# Side-chain recognition between a minibinder and an isochorismatase

The target was an isochorismatase from Gammaproteobacteria.

Target sequence: MLTIDPTQSLLLVIDMQTRLLPAIHQGDQVIRNLEQLIQSARTLGIPVVYTEQNPGGLGATIPALAARKGEAVLEKMTFDAVKTGQLLALAGDRRQWVIGGCESHVCVLQTVLGLRMAGKKVYLVSDATGSRKPHDRETAIARMARHSSEIVTTEMVIFEWLESAEHPRFRDLLQPLK

Starting minibinder sequence: GDEDREELEEEFAEIQEEFEEAVDSEPFDDEAWAAADARFDAFIERLAENEDPEFRKRLTREAQSFLYLMVMQR

This is the structural model for those sequences.
């Protein structure tokens, strides 16, 4: 199956932290897109997993995206979150990793490449990732695409999760896109 | 106005030196780091009150990028 399957996917939110986001180019847009992805995942019963790089130094995940009860938050000092030895187990049986977060060219890139090396399907949400410099983001996305990560947008993810305009939650998920 | 913006620029420069000294210390100077970190937080609060939105945006972005890089070096 080439599209994102709502029964086989999870959302991974990488390092969306209070002391990093003010430095991110177009960070507000990244935040809004991740809010929508998180809200959509929760509505559809799709797991959401978070990482936090050195939260003592960089702060916790921003309040707008805060994890709720039952959603794991993995604290790490590695850039590649797979190297914690804990990330893969958080997916349960879900094989499709839908990924957003920061920075595109550091923790996002290294984690995406680590997941690909572990044989996982990766969908990098290009309008839900950011870096301090736009050139770093652009280069990172190109590199992830070259290593068989699927490059998608927020709207692609949500439509593929919904599958049909007749989905009972169709309007709930797409009204905020206005 | 101009004097407040200059004071904020000077404060940021001093905070940068304090962070760099903590990171360059052998062993790492946890007390110096904590002091610089608290000073940074106060600086961000004061900066948020500056009346010039373009100055606030620029200096906030610059300061947070600096902090991120210092944290990543630890």
């Amino acid at each position: 199956m080439l599209t994102i399957d709502p029964t086989q996917s999870l959302l991974l939110v990488i390092d969306m932290q209070t002391r990093l986001l003010p430095a991110i180019h177009q960070g507000d847009q990244v935040i809004r897109n991740l809010e929508q992805l998180i809200q959509s995942a929760r509505t559809l019963g799709i797991p959401v997993v978070y990482t936090e790089q050195n939260p003592g130094g960089l702060g916790a995940t921003i309040p707008a995206l805060a994890a709720r009860k039952g959603e794991a938050v993995l604290e790490k000092m590695t850039f590649d979150a797979v190297k914690t030895g804990q990330l893969l187990a958080l997916a349960g049986d879900r094989r499709q990793w839908v990924i957003g977060g920061c920075e595109s060219h550091v923790c996002v890139l290294q984690t995406v490449l680590g997941l690909r090396m572990a044989g996982k399907k990766v969908y990098l949400v290009s309008d839900a990732t950011g870096s301090r410099k736009p050139h770093d983001r652009e280069t990172a996305i190109a590199r992830m695409a070259r290593h068989s990560s699927e490059i998608v947008t927020t709207e692609m993810v949500i439509f593929e999760w919904l599958e049909s305009a007749e989905h009972p939650r169709f309007r709930d998920l797409l009204q905020p896109l206005k | 106005g101009d004097e407040d913006r200059e004071e904020l620029e000077e404060e940021f420069a001093e905070i940068q030196e304090e962070f760099e000294e903590a990171v360059d210390s052998e062993p790492f100077d946890d007390e110096a780091w904590a002091a610089a970190d608290a000073r940074f937080d106060a600086f961000i609060e004061r900066l948020a009150e500056n009346e010039d939105p373009e100055f606030r945006k620029r200096l906030t972005r610059e300061a947070q990028s600096f902090l991120y890089l210092m944290v990543m070096q630890r």

Every structure and outcome described here was computed, and none was measured in an experiment.

## 1. Y68W and V71T

The variant carrying Y68W and V71T, both in the binder's third helix, came out behind its parent, the starting design, in the prediction. Tyr68 had lain against the target's Leu20, Leu58, Glu103 and Arg132 and hydrogen-bonded to Glu103, while Val71 had met the target's Asn54, Gly57 and Leu58. The variant could not be placed reliably on the target. Tryptophan is bulkier than tyrosine and lacks its hydroxyl, and threonine is more polar than valine, so either substitution could have been responsible.

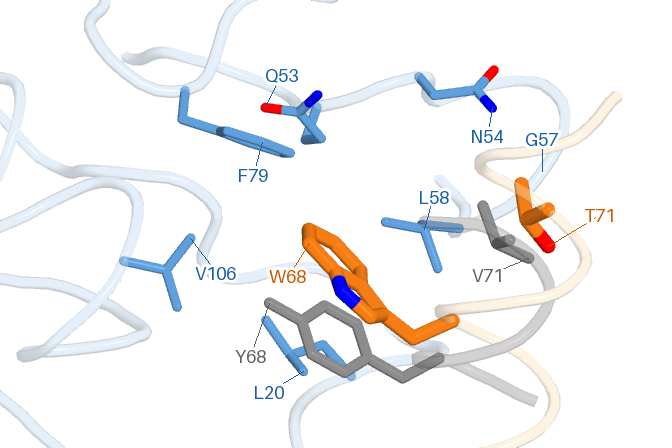
Y68W and V71T near target residues including Leu20, Asn54 and Leu58, with old side chains gray, new ones orange and the target's residues blue. Each close-up shows one of several predicted models, with close polar atoms joined by dashes; a bond that most other predictions lack is treated as absent in the text.

## 2. D41T and L69F

With D41T in the second helix and L69F in the third, the prediction came out about level with the parent. Asp41 had formed a salt bridge with the target's Arg19, which the uncharged threonine only grazed. Phe69 rested against the target's Arg132, where leucine had made little contact. The gain may have offset the loss, or both may have mattered little. Neither substitution was kept.

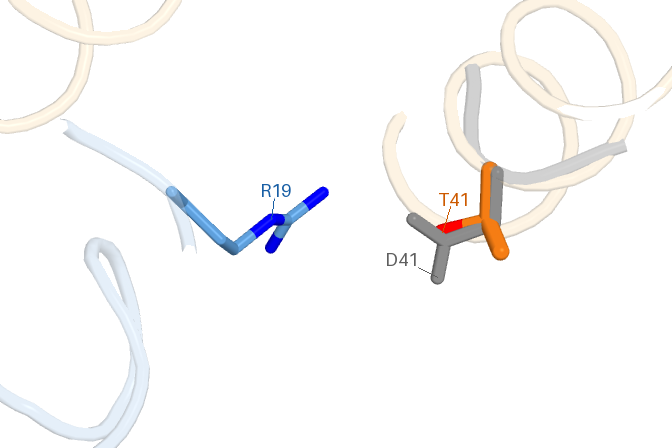
D41T beside the target's Arg19.

## 3. S65P

S65P, in the third helix, came out behind in the prediction. Ser65 had hydrogen-bonded to the target's Arg132, and with proline no dependable binding arrangement emerged. Proline has no hydroxyl and tends to distort helices, so the cost probably came from the missing bond, a disturbed backbone or both.

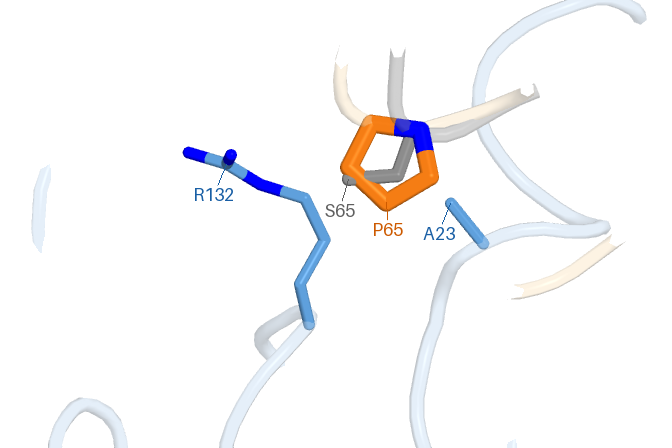
S65P with the target's Ala23 and Arg132.

## 4. V71Y and R74F

Together, V71Y and R74F came out ahead in the prediction, and this variant became the parent. Tyr71 retained valine's contacts with the target's Gly57 and Leu58 and made a backbone hydrogen bond to its Asn54. At the binder's tail, Arg74 had held no lasting contact, whereas Phe74 brushed the target's Asn54 and Met77. A broad ring can lie close against glycine, which may have favored Tyr71, though the two contributions were not separated.

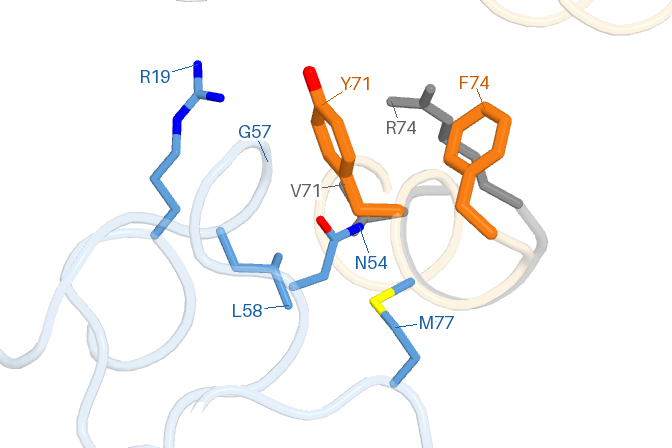
V71Y and R74F with the target's Arg19, Asn54, Gly57, Leu58 and Met77.

## 5. F40M and L67Q

F40M in the second helix and L67Q in the third left the variant behind the parent in the prediction. Leu67 had leaned on the target's Arg19, and Phe40 had touched it lightly. Neither replacement stayed in contact with the target, although the binder's Tyr71 now reached Arg19. Arginine has a hydrocarbon stem beneath its charged tip, and the loss of nonpolar cover for it was a plausible cause.

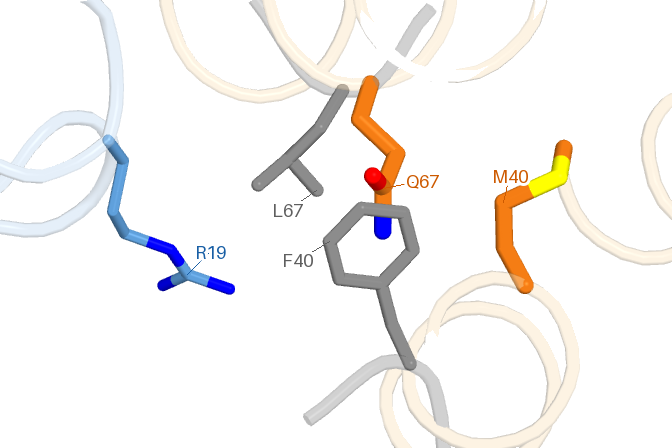
L67Q and F40M around the target's Arg19.

## 6. D37H and S65D

The prediction put D37H with S65D far behind the parent. Asp37, in the second helix, had formed a salt bridge with the target's Arg19, and Ser65 had bonded to the target's Arg132. The variant's position on the target was uncertain. Histidine removed a negative charge, and aspartate, however attractive beside an arginine, may have fitted poorly in serine's place.

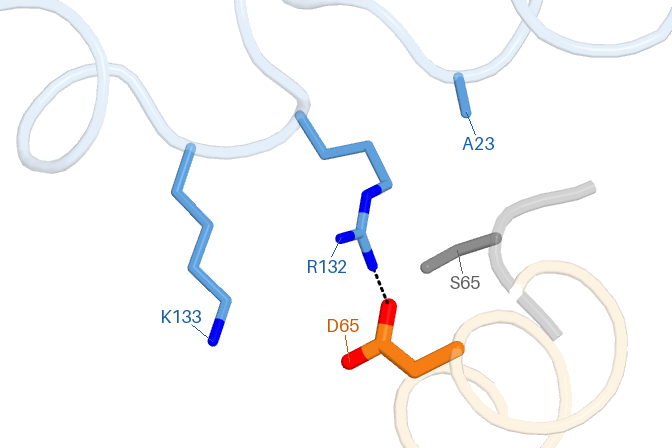
S65D near the target's Ala23, Arg132 and Lys133.

## 7. Q64N

Q64N, in the third helix, came out far ahead in the prediction and was carried into the new parent. Gln64 had sat against the target's helical Pro22 and Ala23. Asn64 preserved those contacts and added a hydrogen bond to the backbone of the target's Arg19. Shortening the side chain by a methylene apparently put its amide at a suitable distance, with less flexibility to lose on binding.

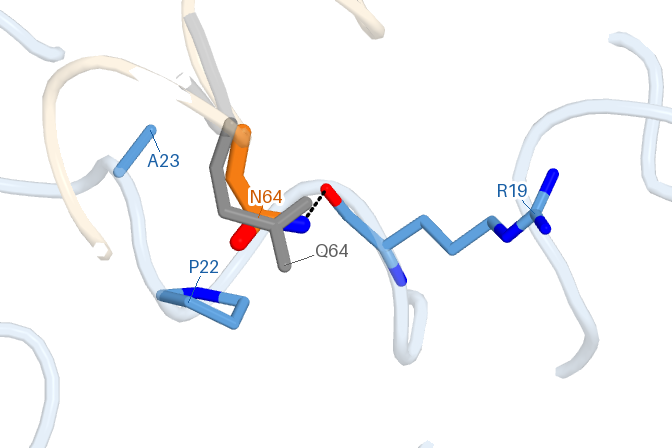
Q64N with the target's Arg19, Pro22 and Ala23.

## 8. E20D and R61K

The conservative pair E20D and R61K came out roughly even with the parent in the prediction and was not retained. Binder position 20, in the first helix, stayed clear of the target with either acid. In the third helix, Lys61 preserved Arg61's hydrogen bond to the backbone of the target's Arg132, and also touched the target's Ala23 and bonded to its backbone. These extra contacts brought no evident advantage.

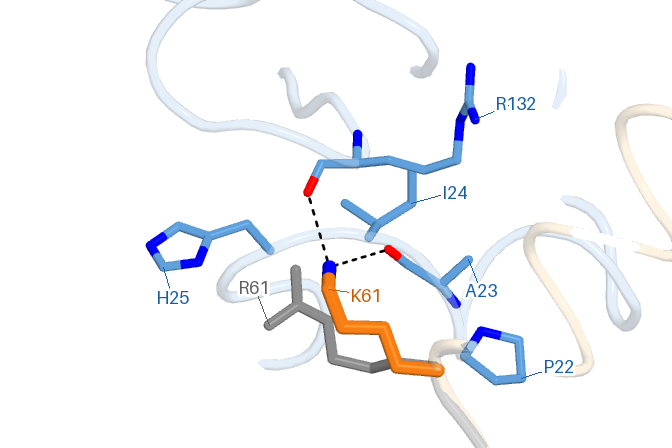
R61K near the target's Pro22, Ala23, Ile24, His25 and Arg132.

## 9. D41K and M72H

Combining D41K and M72H produced a variant that came out far behind in the prediction. Asp41 had paired with the target's Arg19, and Met72, in the third helix, had rested on the target's Phe79. No trustworthy complex was obtained. Lysine could have repelled Arg19, while the rigid, polar histidine may have suited Phe79 less well than pliable methionine.

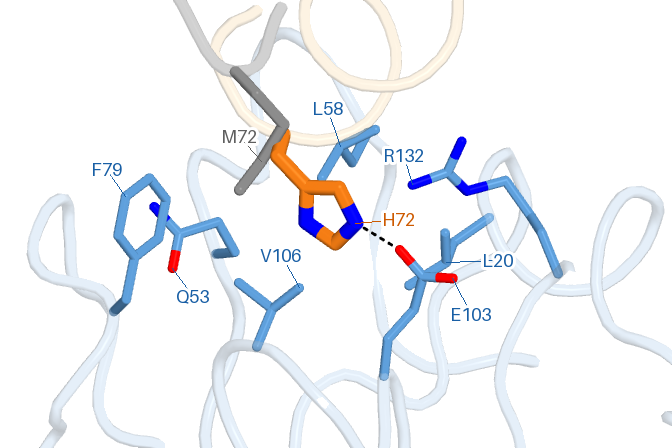
M72H among target residues including Gln53, Leu58 and Phe79.

## 10. L67N

On its own, L67N came out far behind in the prediction. Asn67 hydrogen-bonded to the target's Arg19 where leucine had lain against it, and the binder's Tyr71 also came into contact with that arginine. However, the binder lost both Asp41's salt bridge to Arg19 and Asn64's bond to its backbone. Leucine probably helped hold Arg19 in position for those partners, so the new hydrogen bond was a poor exchange.

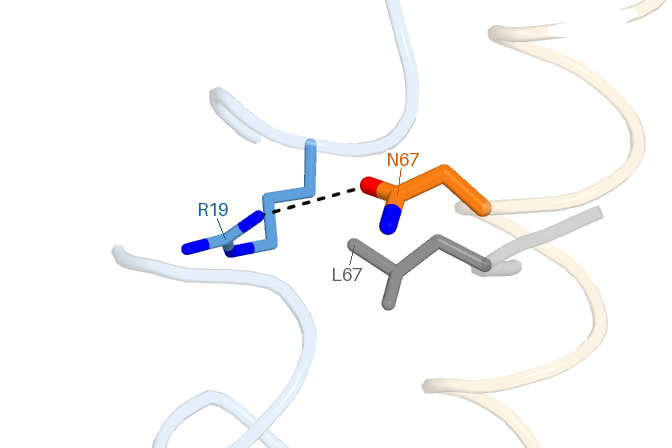
L67N beside the target's Arg19.

## 11. D37Y and Y71Q

The variant with D37Y and Y71Q came out far behind in the prediction. It gave up both the acid that had paired with the target's Arg19 and the ring that had covered the target's Gly57 and Leu58. With no reliable model of the complex, the loss of charge could not be distinguished from the loss of nonpolar surface.

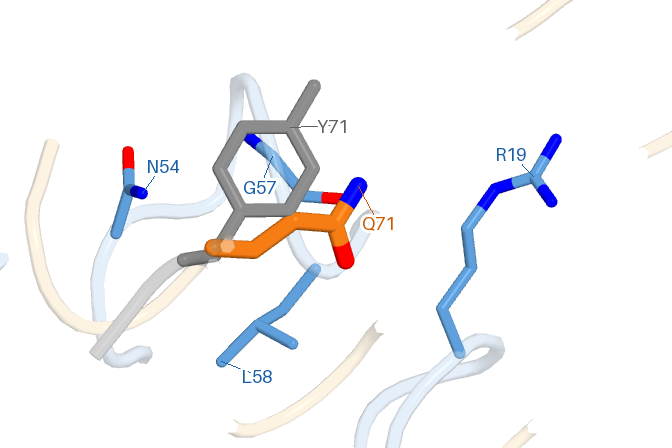
Y71Q with the target's Arg19, Asn54, Gly57 and Leu58.

## 12. S65D and Y71D

S65D joined with Y71D also came out far behind the parent in the prediction. Ser65 had bonded to the target's Arg132 and Tyr71 had lain over its Gly57 and Leu58, but the variant found no convincing placement. Burying a carboxylate against leucine would be costly. S65D had now appeared in two variants that fared poorly, though never alone.

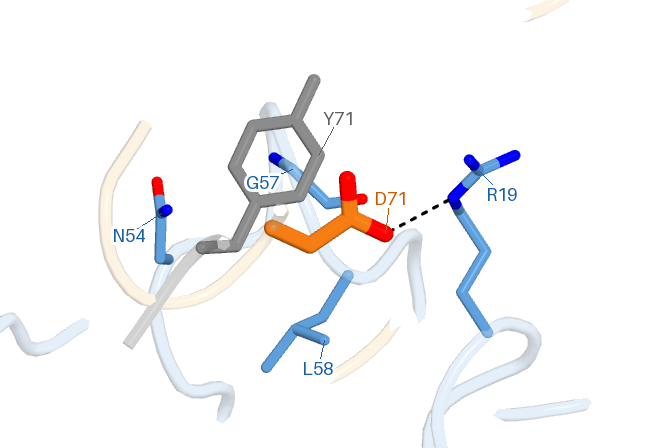
Y71D near the target's Arg19, Asn54, Gly57 and Leu58.

## 13. D41W and S65W

Two tryptophans, D41W and S65W, put the variant far behind in the prediction. They replaced small polar residues that had engaged the target's Arg19 and Arg132, respectively, and the binding geometry became uncertain. Crowding was a likely contributor, since the smaller threonine had been tolerated at position 41 alongside L69F.

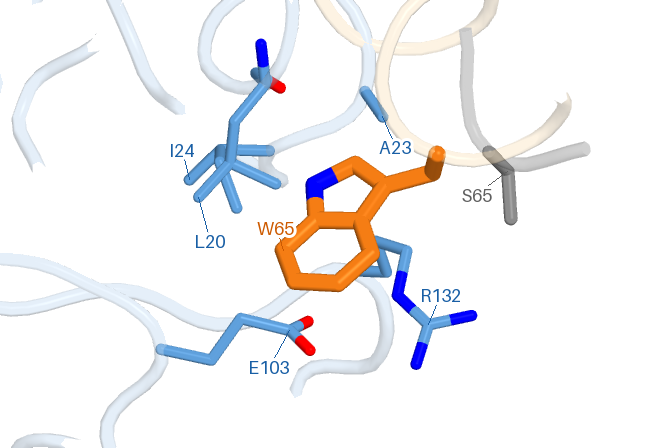
S65W, with the variant laid onto the parent's pose, near the target's Leu20, Ala23, Ile24, Glu103 and Arg132.

## 14. D41F and N64Q

In the prediction, D41F with N64Q came out far behind. The substitutions removed Asp41, the salt-bridge partner of the target's Arg19, and Asn64, which had bonded to that arginine's backbone. N64Q undid an earlier large gain and probably explained part of the drop. Yet earlier designs with Gln64 had docked credibly and this one did not, which suggested that Phe41 added a cost.

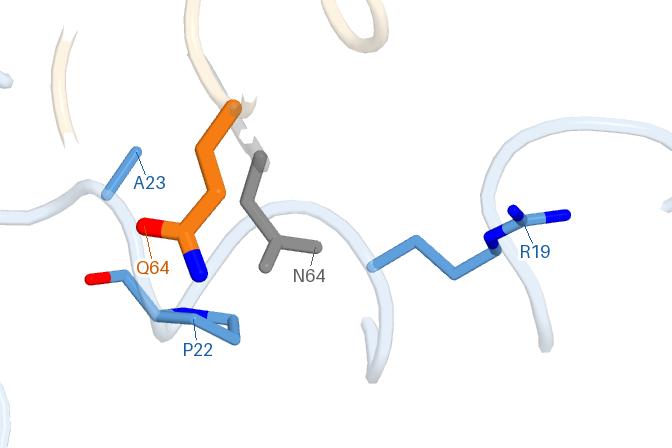
N64Q with the target's Arg19, Pro22 and Ala23.

## 15. A48E and Y71V

A48E with Y71V came out behind the parent in the prediction. Binder position 48, in the second helix, had no sustained target contact before or after. Val71 touched the target's Asn54, Gly57 and Leu58, as it had originally, but offered less surface than tyrosine. The result supported a preference for the ring, although an indirect effect of Glu48 remained possible.

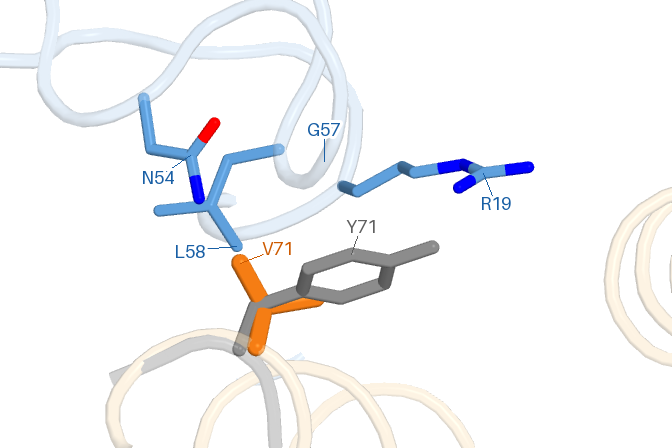
Y71V with the target's Arg19, Asn54, Gly57 and Leu58.

## 16. E20D and N64Y

E20D with N64Y came out ahead in the prediction, and both were kept. Binder position 20 again stayed away from the target. Tyr64 lay against the target's Arg19 and Pro22, giving up asparagine's backbone hydrogen bond and its contact with the target's Ala23. Aromatic rings pair well with proline and arginine, which may have more than repaid those losses. N64Y was the likelier cause, since E20D had earlier belonged to a neutral variant, but it was not tested alone.

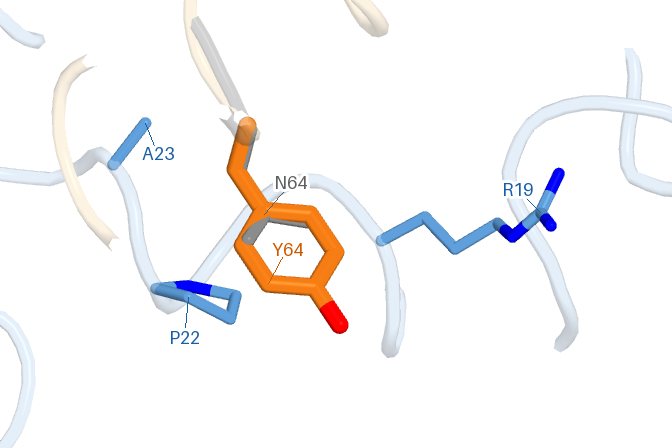
N64Y with the target's Arg19, Pro22 and Ala23.

## What the target favored in a binder

That last variant was the best overall. It differed from the starting design by E20D, Q64Y, V71Y and R74F, and came out far ahead of it in the prediction, with a confidently modelled interface.

Final sequence: GDEDREELEEEFAEIQEEFDEAVDSEPFDDEAWAAADARFDAFIERLAENEDPEFRKRLTREAYSFLYLMYMQF

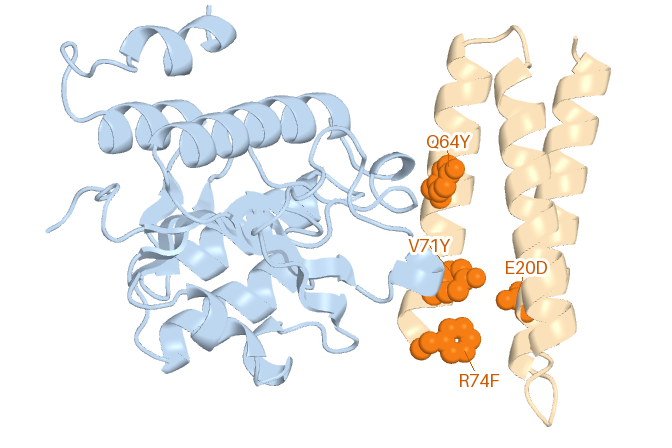
The final complex, with the target pale blue, the binder pale orange and the side chains that differ from the start as orange spheres.

The predictions favored surrounding the target's Arg19 with both charge and nonpolar surface: aspartates at binder positions 37 and 41, leucine at 67 and tyrosine at 64. Tyr64 also covered the target's Pro22, and asparagine was the next best choice there, well ahead of glutamine.

Further along the third helix, they favored tyrosine at 71 over the target's Gly57 and Leu58. The best design also retained a small hydroxyl at 65 and leucine at 69 for the target's Arg132, Tyr68 bonded to the target's Glu103, and flexible Met72 against the target's Gln53 and Phe79. Support for these residues was less direct, since most were changed only in pairs.

The clearest things to avoid were asparagine at 67 and proline at 65. Paired substitutions also argued against losing the acid at 37, positive or bulky residues at 41, acidic or bulky ones at 65, and polar replacements for the ring at 71. Throughout, an added hydrogen bond was no guarantee of better predicted binding, particularly when it displaced its neighbors' contacts.